# A nanobody against the helical face of a TfoX/Sxy protein

The surface covered by this nanobody, on a bacterial TfoX/Sxy family protein, consists of two helical stretches and their neighbouring loops. Nonpolar side chains lie in the middle, with charged and polar ones around them. All structures and binding effects described here are computed, and nothing has been measured.

Target sequence: MPSDKSFAAYIADQASDAGVITTRSMMGEFMVYCDGVYTAIIADNRVYVKATEAGRAFIGTPVEGQPYPGAKPCFDIGTRFEDSRWFSHLIRISRQELESKPTGKSRKK

Starting nanobody: QVQLQESGGGLVQPGGSLRLSCAASGSISSFEFMGWYRQPPGKQREWVATILGSGDIFYADSVKGRFAISRDNAKNTVYLQMNDLKPEDTAVYYCNALRDLRPSWGQGTQVTVSS

Structure prediction before any mutation:
Amino acid sequence: MPSDKSFAAYIADQASDAGVITTRSMMGEFMVYCDGVYTAIIADNRVYVKATEAGRAFIGTPVEGQPYPGAKPCFDIGTRFEDSRWFSHLIRISRQELESKPTGKSRKK
Amino acid sequence: QVQLQESGGGLVQPGGSLRLSCAASGSISSFEFMGWYRQPPGKQREWVATILGSGDIFYADSVKGRFAISRDNAKNTVYLQMNDLKPEDTAVYYCNALRDLRPSWGQGTQVTVSS
């Protein structure tokens, strides 16, 4: 089932304790931003959180997957987004690590 | 760098109880979270319980109602009270913590539930 707008809105609400959550739609996928930092992606109605060492430690043994062909592996968190406080904490610590290590070289493309 | 040391593991019969401790080398009042994980024989490490800096607590479904995580900031220690233990709870139990976006892990303590 493709990801839909109502699911993306639900996920944004579940993460709202992490900060200001915004989403951008792209070809059936939704990019999720926390305080303007791209932190997660919704693809095929699954939630993938961008990989960070803080997130890895918090999850313990994360399931890694590619949200689309060619993507870097992300953490597939299954149904754990249903616990909004757990999910918001994951989003917040992930955003903090991602913003502390800017990806300037990836802009060359 | 935070050092973590687990203790309290051992051999216990089914239905018994144990309390694990995780002592930190620094103040835990500033940690983003501390958690307990376990690695059963021949399996991957799995999450057990987490306590956030805010005091919010989470449990894996397999331990809800039997295990309780708590902390004592004055002693810089996190506990895992394990009640109604089952053979399936046999594992090496690890604690971890996150401070300043730097994760730390303890070395683990063995829990064996067997008659």
């Amino acid at each position: 089932m493709p990801s839909d707008k109502s699911f993306a809105a639900y996920i944004a609400d579940q993460a709202s304790d992490a900060g200001v959550i915004t989403t951008r739609s792209m070809m059936g996928e939704f990019m999720v931003y926390c305080d303007g930092v791209y932190t997660a992606i919704i693809a095929d109605n699954r939630v993938y959180v961008k990989a960070t060492e803080a997130g890895r430690a918090f999850i313990g043994t994360p399931v890694e997957g590619q949200p689309y062909p060619g993507a870097k592996p992300c953490f597939d968190i299954g149904t754990r987004f249903e616990d909004s406080r757990w999910f918001s904490h994951l989003i917040r610590i992930s955003r903090q690590e991602l913003e502390s290590k800017p990806t300037g070289k990836s802009r060359k493309k | 760098q935070v050092q973590l040391q687990e203790s309290g593991g051992g051999l216990v019969q089914p239905g018994g109880s144990l309390r694990l401790s995780c002592a930190a080398s620094g103040s835990i009042s500033s940690f983003e979270f501390m958690g307990w994980y376990r690695q059963p024989p021949g399996k991957q490490r799995e999450w057990v319980a987490t306590i956030l800096g805010s005091g919010d607590i989470f449990y894996a479904d397999s331990v809800k109602g039997r295990f309780a995580i708590s902390r004592d900031n004055a002693k810089n220690t996190v506990y895992l009270q394990m009640n109604d233990l089952k053979p399936e709870d046999t594992a090496v139990y690890y604690c971890n913590a996150l401070r300043d976006l730097r994760p730390s892990w303890g070395q683990g303590t063995q829990v064996t539930v067997s008659s």

Numbering runs sequentially along each chain, without an antibody scheme. One target helix presents Ala54, Ala57 and Phe58, and the other presents Arg85, Trp86, His89, Arg92, Ile93, Gln96 and Glu97. The binder meets them with its three variable loops, CDR1, CDR2 and CDR3, and with part of its framework. Both chains begin with a phenylalanine at position 58.

## CDR2 and CDR3 across the two helices

Candidate 1 introduces T50N and G53S in CDR2, and the pair is predicted to be advantageous over the starting design. Binder Asn50 rests against target Phe58, as threonine did, while position 53 has no consistent partner before or after. Binder Phe33 newly reaches target Ile93, which may reflect better seating, though the mutated residues' own contacts do not explain the gain. Both mutations carry forward.

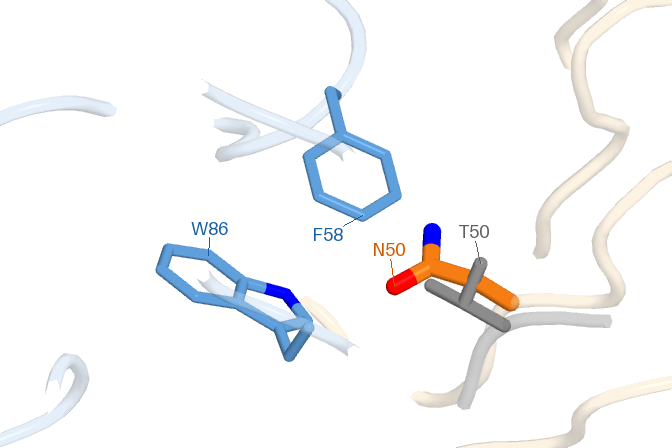
T50N is shown beside target Phe58 and Trp86, with the old side chain gray, the new one orange and target residues blue. In every panel, a dashed line is a polar contact in that particular model; a bond that most other predictions lack is treated as absent in the text.

Candidate 2 adds L52V in CDR2 with N96I and L98F in CDR3, and is predicted to weaken binding greatly. In the best design so far, binder Leu52 touches target Phe58 and His89, Asn96 hydrogen-bonds to the backbone of target Ala57, and Leu98 lies against target Ala54 and Ile93. The candidate cannot be placed reliably on the target, so the cause is unclear. Candidate 1 remains the base.

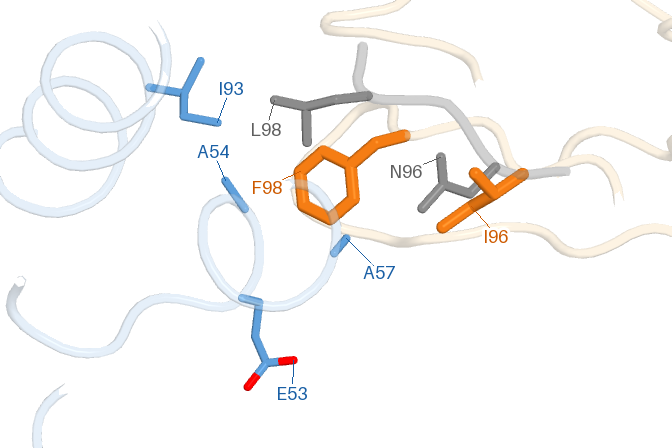
L98F and N96I appear with target Glu53, Ala54, Ala57 and Ile93.

In candidate 3, L52V and F58W in CDR2 join L101V and P103V in CDR3, a combination predicted to strengthen binding. Binder Trp58 keeps the old ring's contacts with target Arg85 and Trp86, adds target Phe58 and hydrogen-bonds to target Asp83. An indole, with its broad face and NH donor, plausibly suits this mixed patch. The valines keep their predecessors' partners, except that position 103 leaves target Glu53.

Elsewhere, binder Glu32 gains a salt bridge to target Arg92 and contacts with target Ile93 and Gln96, while the framework loses its links to target Thr61 and the Phe58 backbone. No single mutation can take the credit, and all four enter the best design so far.

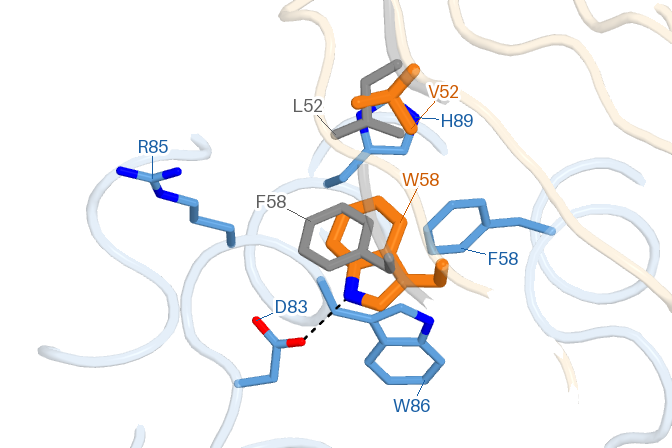
F58W and L52V are drawn among target Phe58, Asp83, Arg85, Trp86 and His89.

## The nonpolar centre and its edges

Candidate 4, with F33M in CDR1 and N96S and L98E in CDR3, is predicted to be severely damaging. Beforehand, binder Phe33 covers target Ala57, Phe58 and Ile93, Asn96 only grazes target Ala57, and Leu98 meets target Ala54 and Ile93. No dependable arrangement emerges afterwards. Losing an aromatic ring and bringing a charge to nonpolar surface could both be costly, and the mutations are dropped.

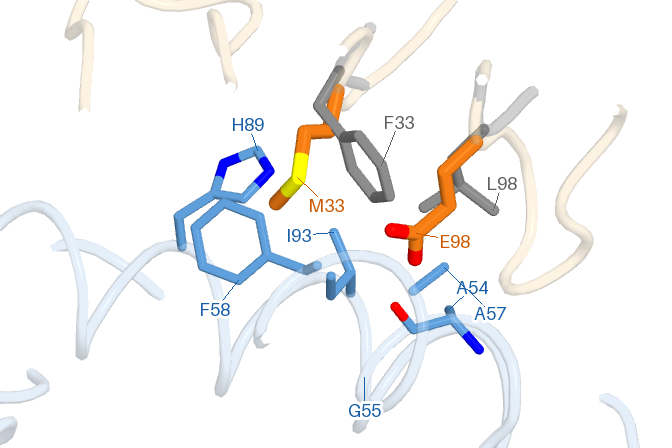
F33M and L98E are laid onto the earlier design's pose near target Ala54, Ala57, Phe58 and Ile93.

For candidate 5, F33Y, V52L and S53R are together predicted to weaken binding sharply. Binder Tyr33 adds hydrogen bonds to the target backbone at Ala54 and Phe58, but loses target Ala57. Binder Leu52 loses target Phe58, and Arg53 finds no stable partner where serine brushed target Arg92. Binder Glu32 also loses its salt bridge to that arginine, perhaps disturbed by the added positive charge. Candidate 3 stays.

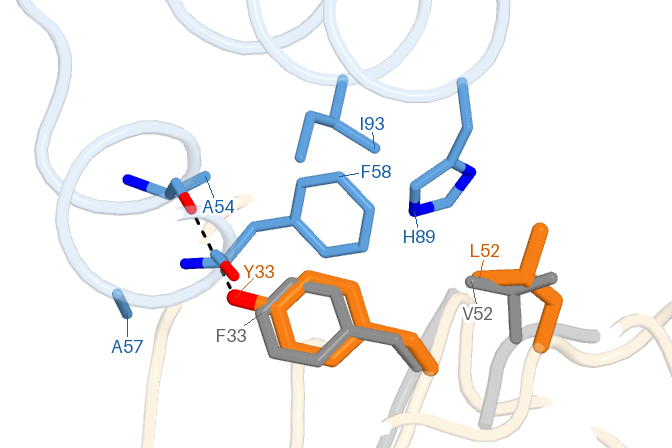
F33Y and V52L are shown with target Ala54, Ala57, Phe58, His89 and Ile93.

Candidate 6 combines W58R, N96Y and V101T and is predicted to be very damaging. Binder Arg58 forms a salt bridge with target Asp83 but gives up tryptophan's packing against target Phe58 and Arg85. Binder Tyr96 hydrogen-bonds to the target's Ala57 backbone, and Thr101 keeps valine's partners. The new polar contacts may not repay the loss of the broad ring. None of the three is kept.

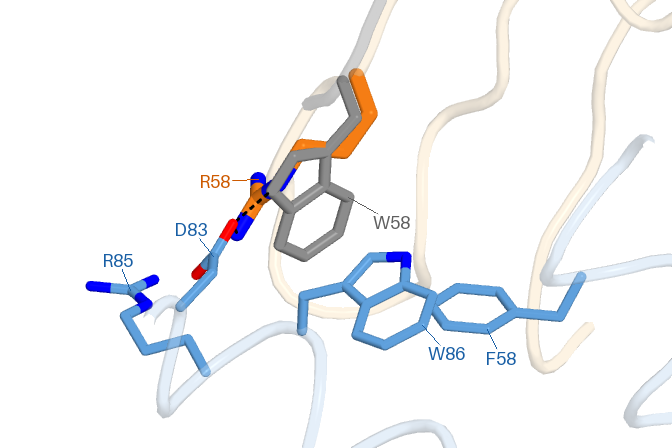
W58R appears beside target Phe58, Asp83, Arg85 and Trp86.

Candidate 7 makes N96I, L98F and R99A, all in CDR3, and is predicted to strengthen binding. Binder Ile96 sits against target Ala57, which asparagine only skimmed, and Phe98 takes over leucine's contacts with target Ala54 and Ile93. Position 99 has no lasting contact in either form. Fuller nonpolar coverage is a reasonable explanation, and this becomes the best design so far. N96I and L98F also appear in candidate 2, so their effect seems to depend on the residues that accompany them.

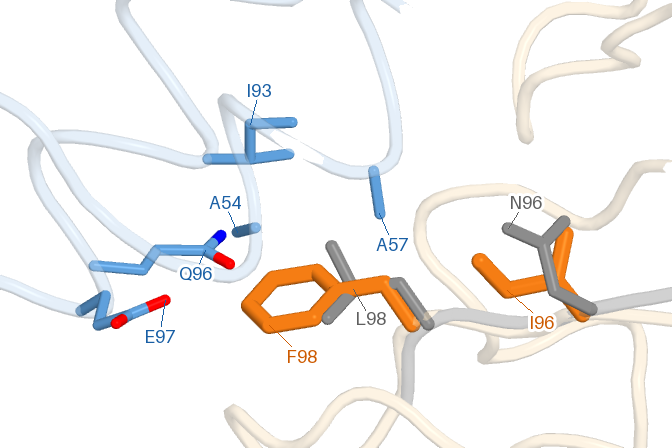
L98F and N96I are drawn with target Ala54, Ala57, Ile93, Gln96 and Glu97.

## From the polar rim to target Phe58 and Ala57

Candidate 8 carries E32D in CDR1 and F98I in CDR3, which are predicted to weaken binding. The shorter binder Asp32 retains the salt bridge to target Arg92 but no longer reaches target Gln96. Binder Ile98 keeps target Ala54 and loses Ile93, while binder Val52 slips off target Phe58. Reduced reach probably matters here, and candidate 7 is retained.

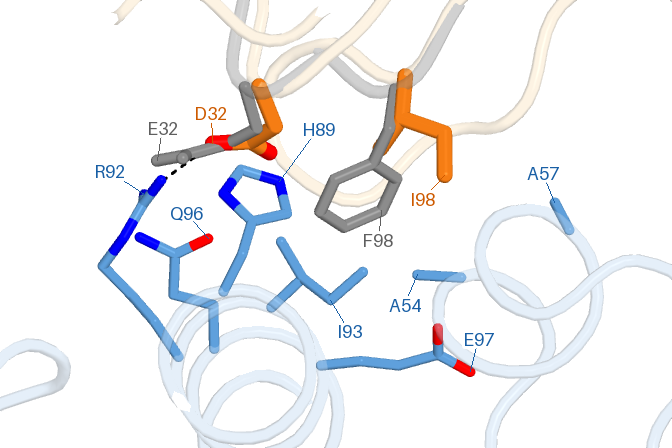
E32D and F98I are shown near target Ala54, His89, Arg92, Ile93 and Gln96.

With E32D and the CDR2 mutations N50G, V52L and D56I, candidate 9 is predicted to be highly damaging. Binder Asn50 had come to hydrogen-bond with the backbone of target Phe58, Val52 touched target Phe58 and His89, and Asp56 paired with target Arg85. The candidate's placement is too uncertain to read, but glycine has no side-chain amide and isoleucine cannot form a salt bridge. The set is discarded.

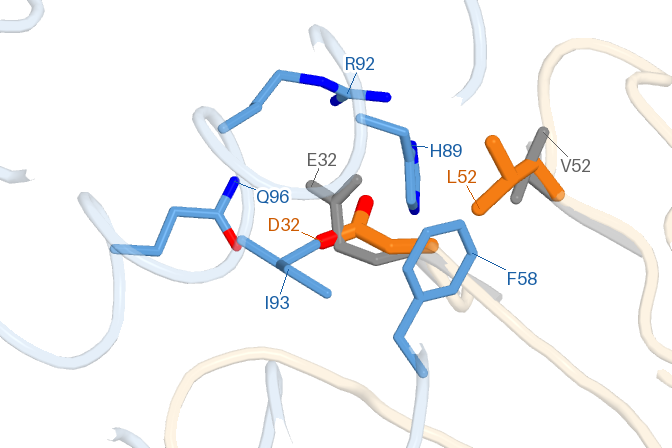
E32D and V52L are superimposed on the earlier design's pose beside target Phe58, His89, Arg92 and Gln96.

Candidate 10 pairs W58Y with F98I and is predicted to weaken binding greatly. It replaces the binder's indole beside target Asp83 and Trp86, along with its ring over target Ala54 and Ile93, and yields no trustworthy complex. F98I also occurs in the milder loss of candidate 8, which casts suspicion on Tyr58 without isolating it. Neither mutation carries forward.

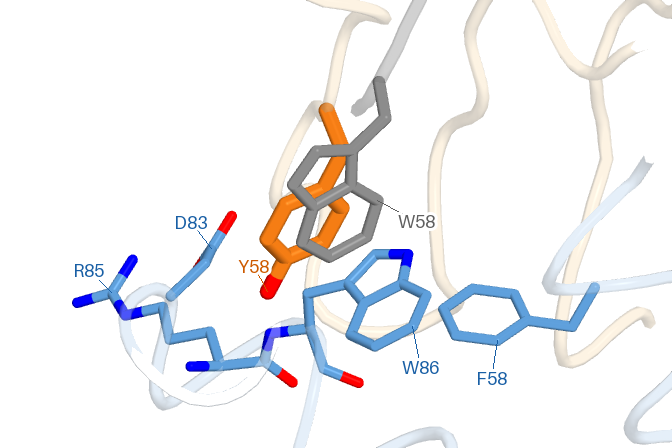
W58Y is drawn with target Phe58, Asp83, Arg85 and Trp86.

The CDR3 mutations I96K and V101I, in candidate 11, are predicted to be strongly damaging. Binder Lys96 trades isoleucine's packing against target Ala57 for a hydrogen bond to its backbone. Binder Ile101 touches target Gln96 as well as Glu97. Holding a charge partly out of water beside an alanine may cost more than these contacts return. Candidate 7 stays.

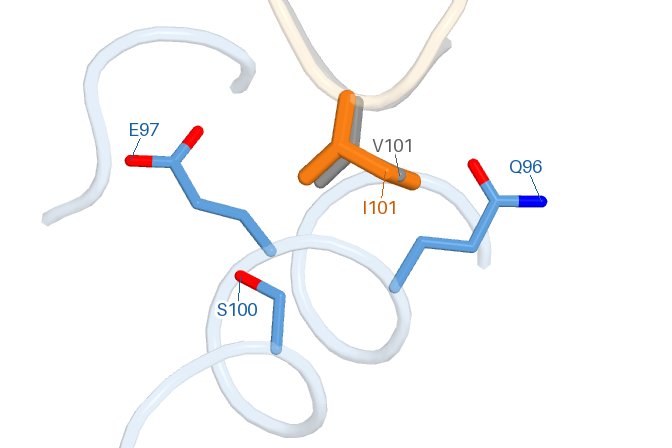
V101I appears alongside target Gln96, Glu97 and Ser100.

## The binder's aromatic rings and flanking acids

Candidate 12 brings V52A, D56N, W58F and F98L, and is predicted to weaken binding substantially. Binder Ala52 loses target Phe58, and the neutral Asn56 touches target Arg85 without a salt bridge. Binder Phe58, lacking the indole NH, loses the hydrogen bond to target Asp83 and also leaves Arg85. Binder Leu98 keeps the same partners as phenylalanine. The accumulated CDR2 losses are the likely cause, and the candidate is set aside.

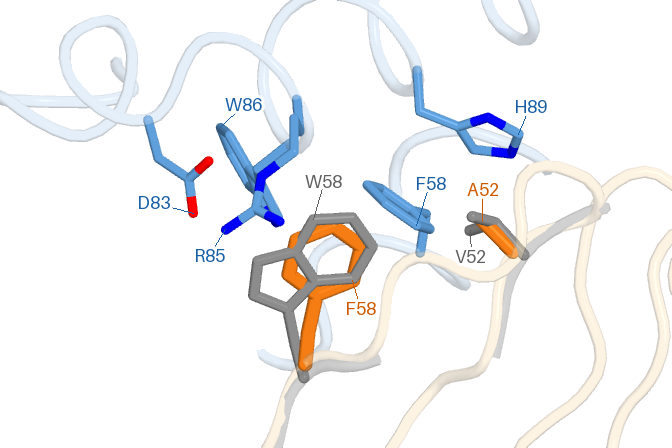
W58F and V52A are shown among target Phe58, Asp83, Arg85, Trp86 and His89.

In candidate 13, E32N, N50F and F98Y are predicted to be severely damaging. Binder Asn32 still hydrogen-bonds to target Gln96 but loses the links to target Arg92 and His89. Binder Phe50 gains target Ala57 while forfeiting the hydrogen bond to the target's Phe58 backbone, and Tyr98 keeps its predecessor's contacts. Extra packing apparently does not replace the missing polar interactions, and the best design so far is unchanged.

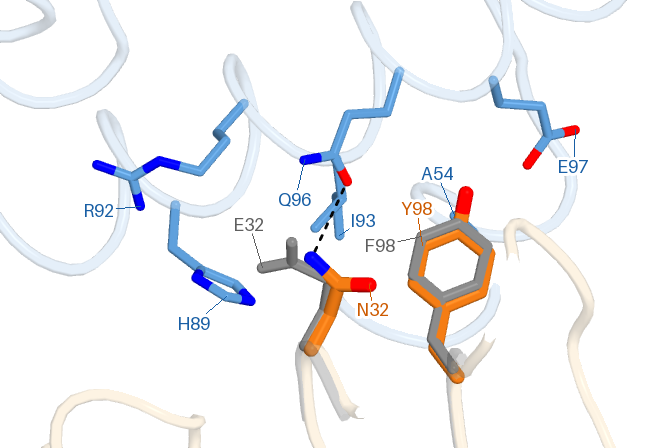
E32N and F98Y are drawn near target Ala54, His89, Arg92, Ile93 and Gln96.

Candidate 14 contains F33Y, D56E and F98H and is predicted to weaken binding. Binder Glu56 preserves the salt bridge to target Arg85, and His98 still meets target Ala54 and Ile93. Binder Tyr33 again gains hydrogen bonds to the target backbone and loses target Ala57, while the backbone of binder Glu32 releases target His89. More polar rings may suit the nonpolar centre less well. These mutations are not kept.

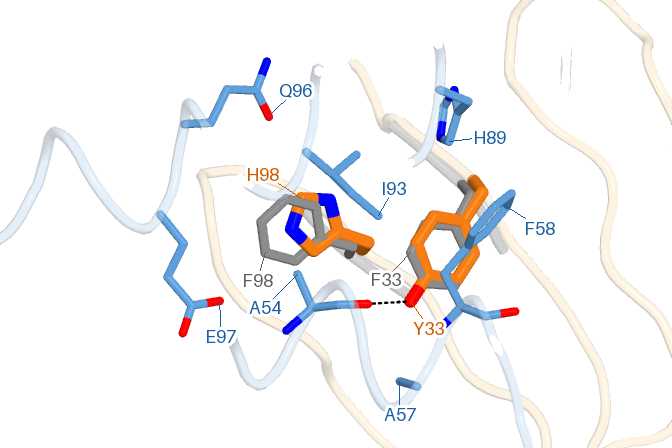
F33Y and F98H appear with target Ala54, Ala57, Phe58, His89 and Ile93.

V52F and W58V make up candidate 15 and are predicted to be very damaging. Binder Val52 and Trp58 both touched target Phe58, and this pair reverses which position is small and which is large. With no reliable complex to inspect, crowding at 52 and a gap at 58 are only possibilities. Candidate 7 remains the base.

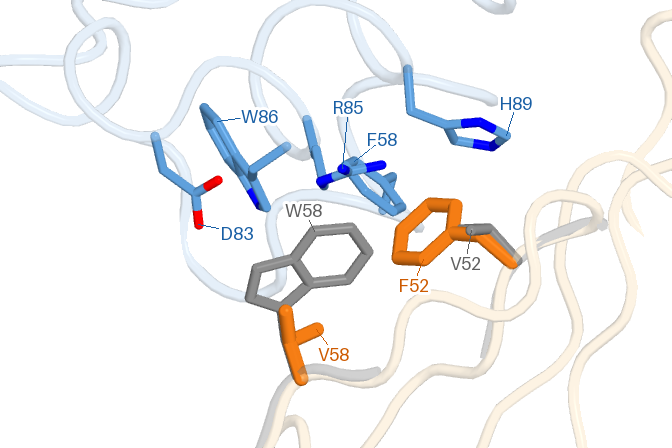
W58V and V52F are placed on the earlier design's pose beside target Phe58, Asp83, Trp86 and His89.

Candidate 16 makes E32Q, F33V, D56E and W58Y, which are predicted to weaken binding sharply. Its position on the target is unresolved. Chemically, it removes the charge facing target Arg92, the ring over target Ala57 and Ile93, and the indole beside target Asp83. Any of these could contribute, and all four mutations are dropped.

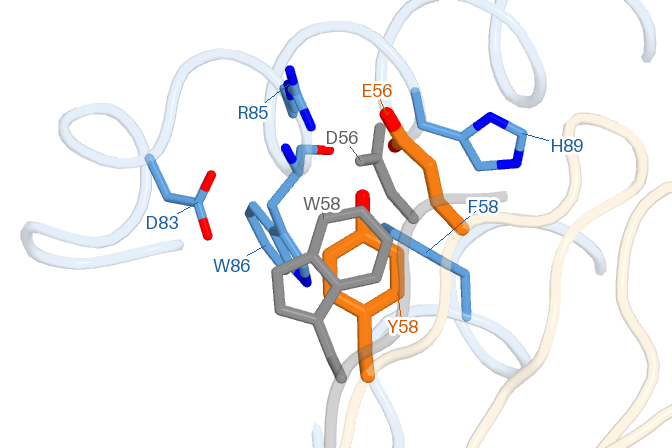
W58Y and D56E are shown with target Phe58, Asp83, Arg85, Trp86 and His89.

For candidate 17, the combination of E32D, F33R, D56E and F98K is predicted to be highly damaging. Binder Phe33 and Phe98 together covered target Ala54, Ala57, Phe58 and Ile93, and no convincing complex forms in the model once both become positively charged. Asp32 and Glu56 each kept their salt bridge in earlier candidates, so charge in the centre is the likelier problem. The candidate is not adopted.

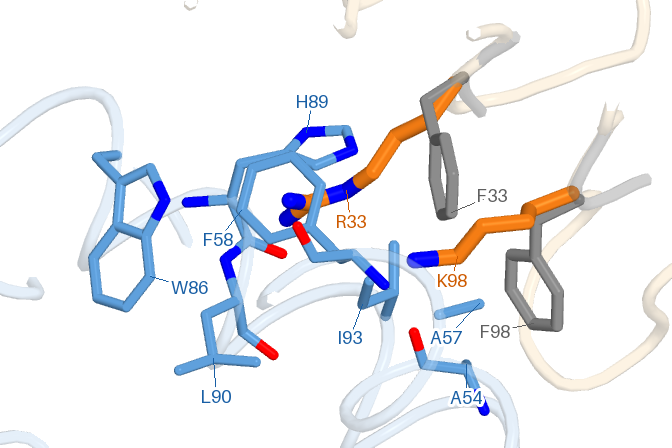
F33R and F98K are overlaid on the earlier design's pose near target Ala54, Ala57, Phe58 and Ile93.

## The whole interface

Candidate 7 is the best design overall and is predicted to bind far better than the start. It carries T50N, L52V, G53S, F58W, N96I, L98F, R99A, L101V and P103V, and its interface is modelled with confidence.

Final nanobody: QVQLQESGGGLVQPGGSLRLSCAASGSISSFEFMGWYRQPPGKQREWVANIVSSGDIWYADSVKGRFAISRDNAKNTVYLQMNDLKPEDTAVYYCIAFADVRVSWGQGTQVTVSS

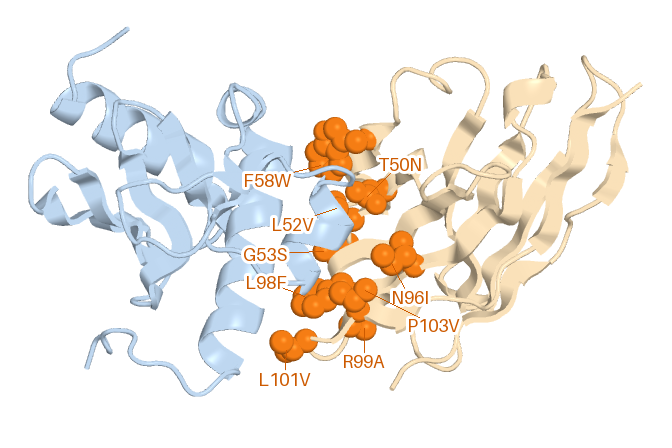
The final complex shows the target in pale blue and the binder in pale orange, with side chains that differ from the start as orange spheres.

The predictions favor a nonpolar centre, with binder Phe33, Ile96 and Phe98 covering target Ala54, Ala57, Phe58 and Ile93. In CDR2 they favor a compact Val52 against target Phe58 and His89, and Trp58, which combines broad packing with a hydrogen bond to target Asp83. The small polar binder residues Asn50 and Ser53 hydrogen-bond in the final model to the target's Phe58 backbone and to its Arg92, respectively. At the rim, acids are preferred: binder Asp56 pairs with target Arg85, and binder Glu32 is long enough to reach both Arg92 and Gln96 on the target.

Because mutations always come in groups, each preference is an inference. Taken together, the predictions disfavor charged or more polar side chains at binder positions 33, 96 and 98, replacing Trp58, and neutralizing either rim acid. They also suggest that a new hydrogen bond or salt bridge seldom compensates for lost packing on this surface.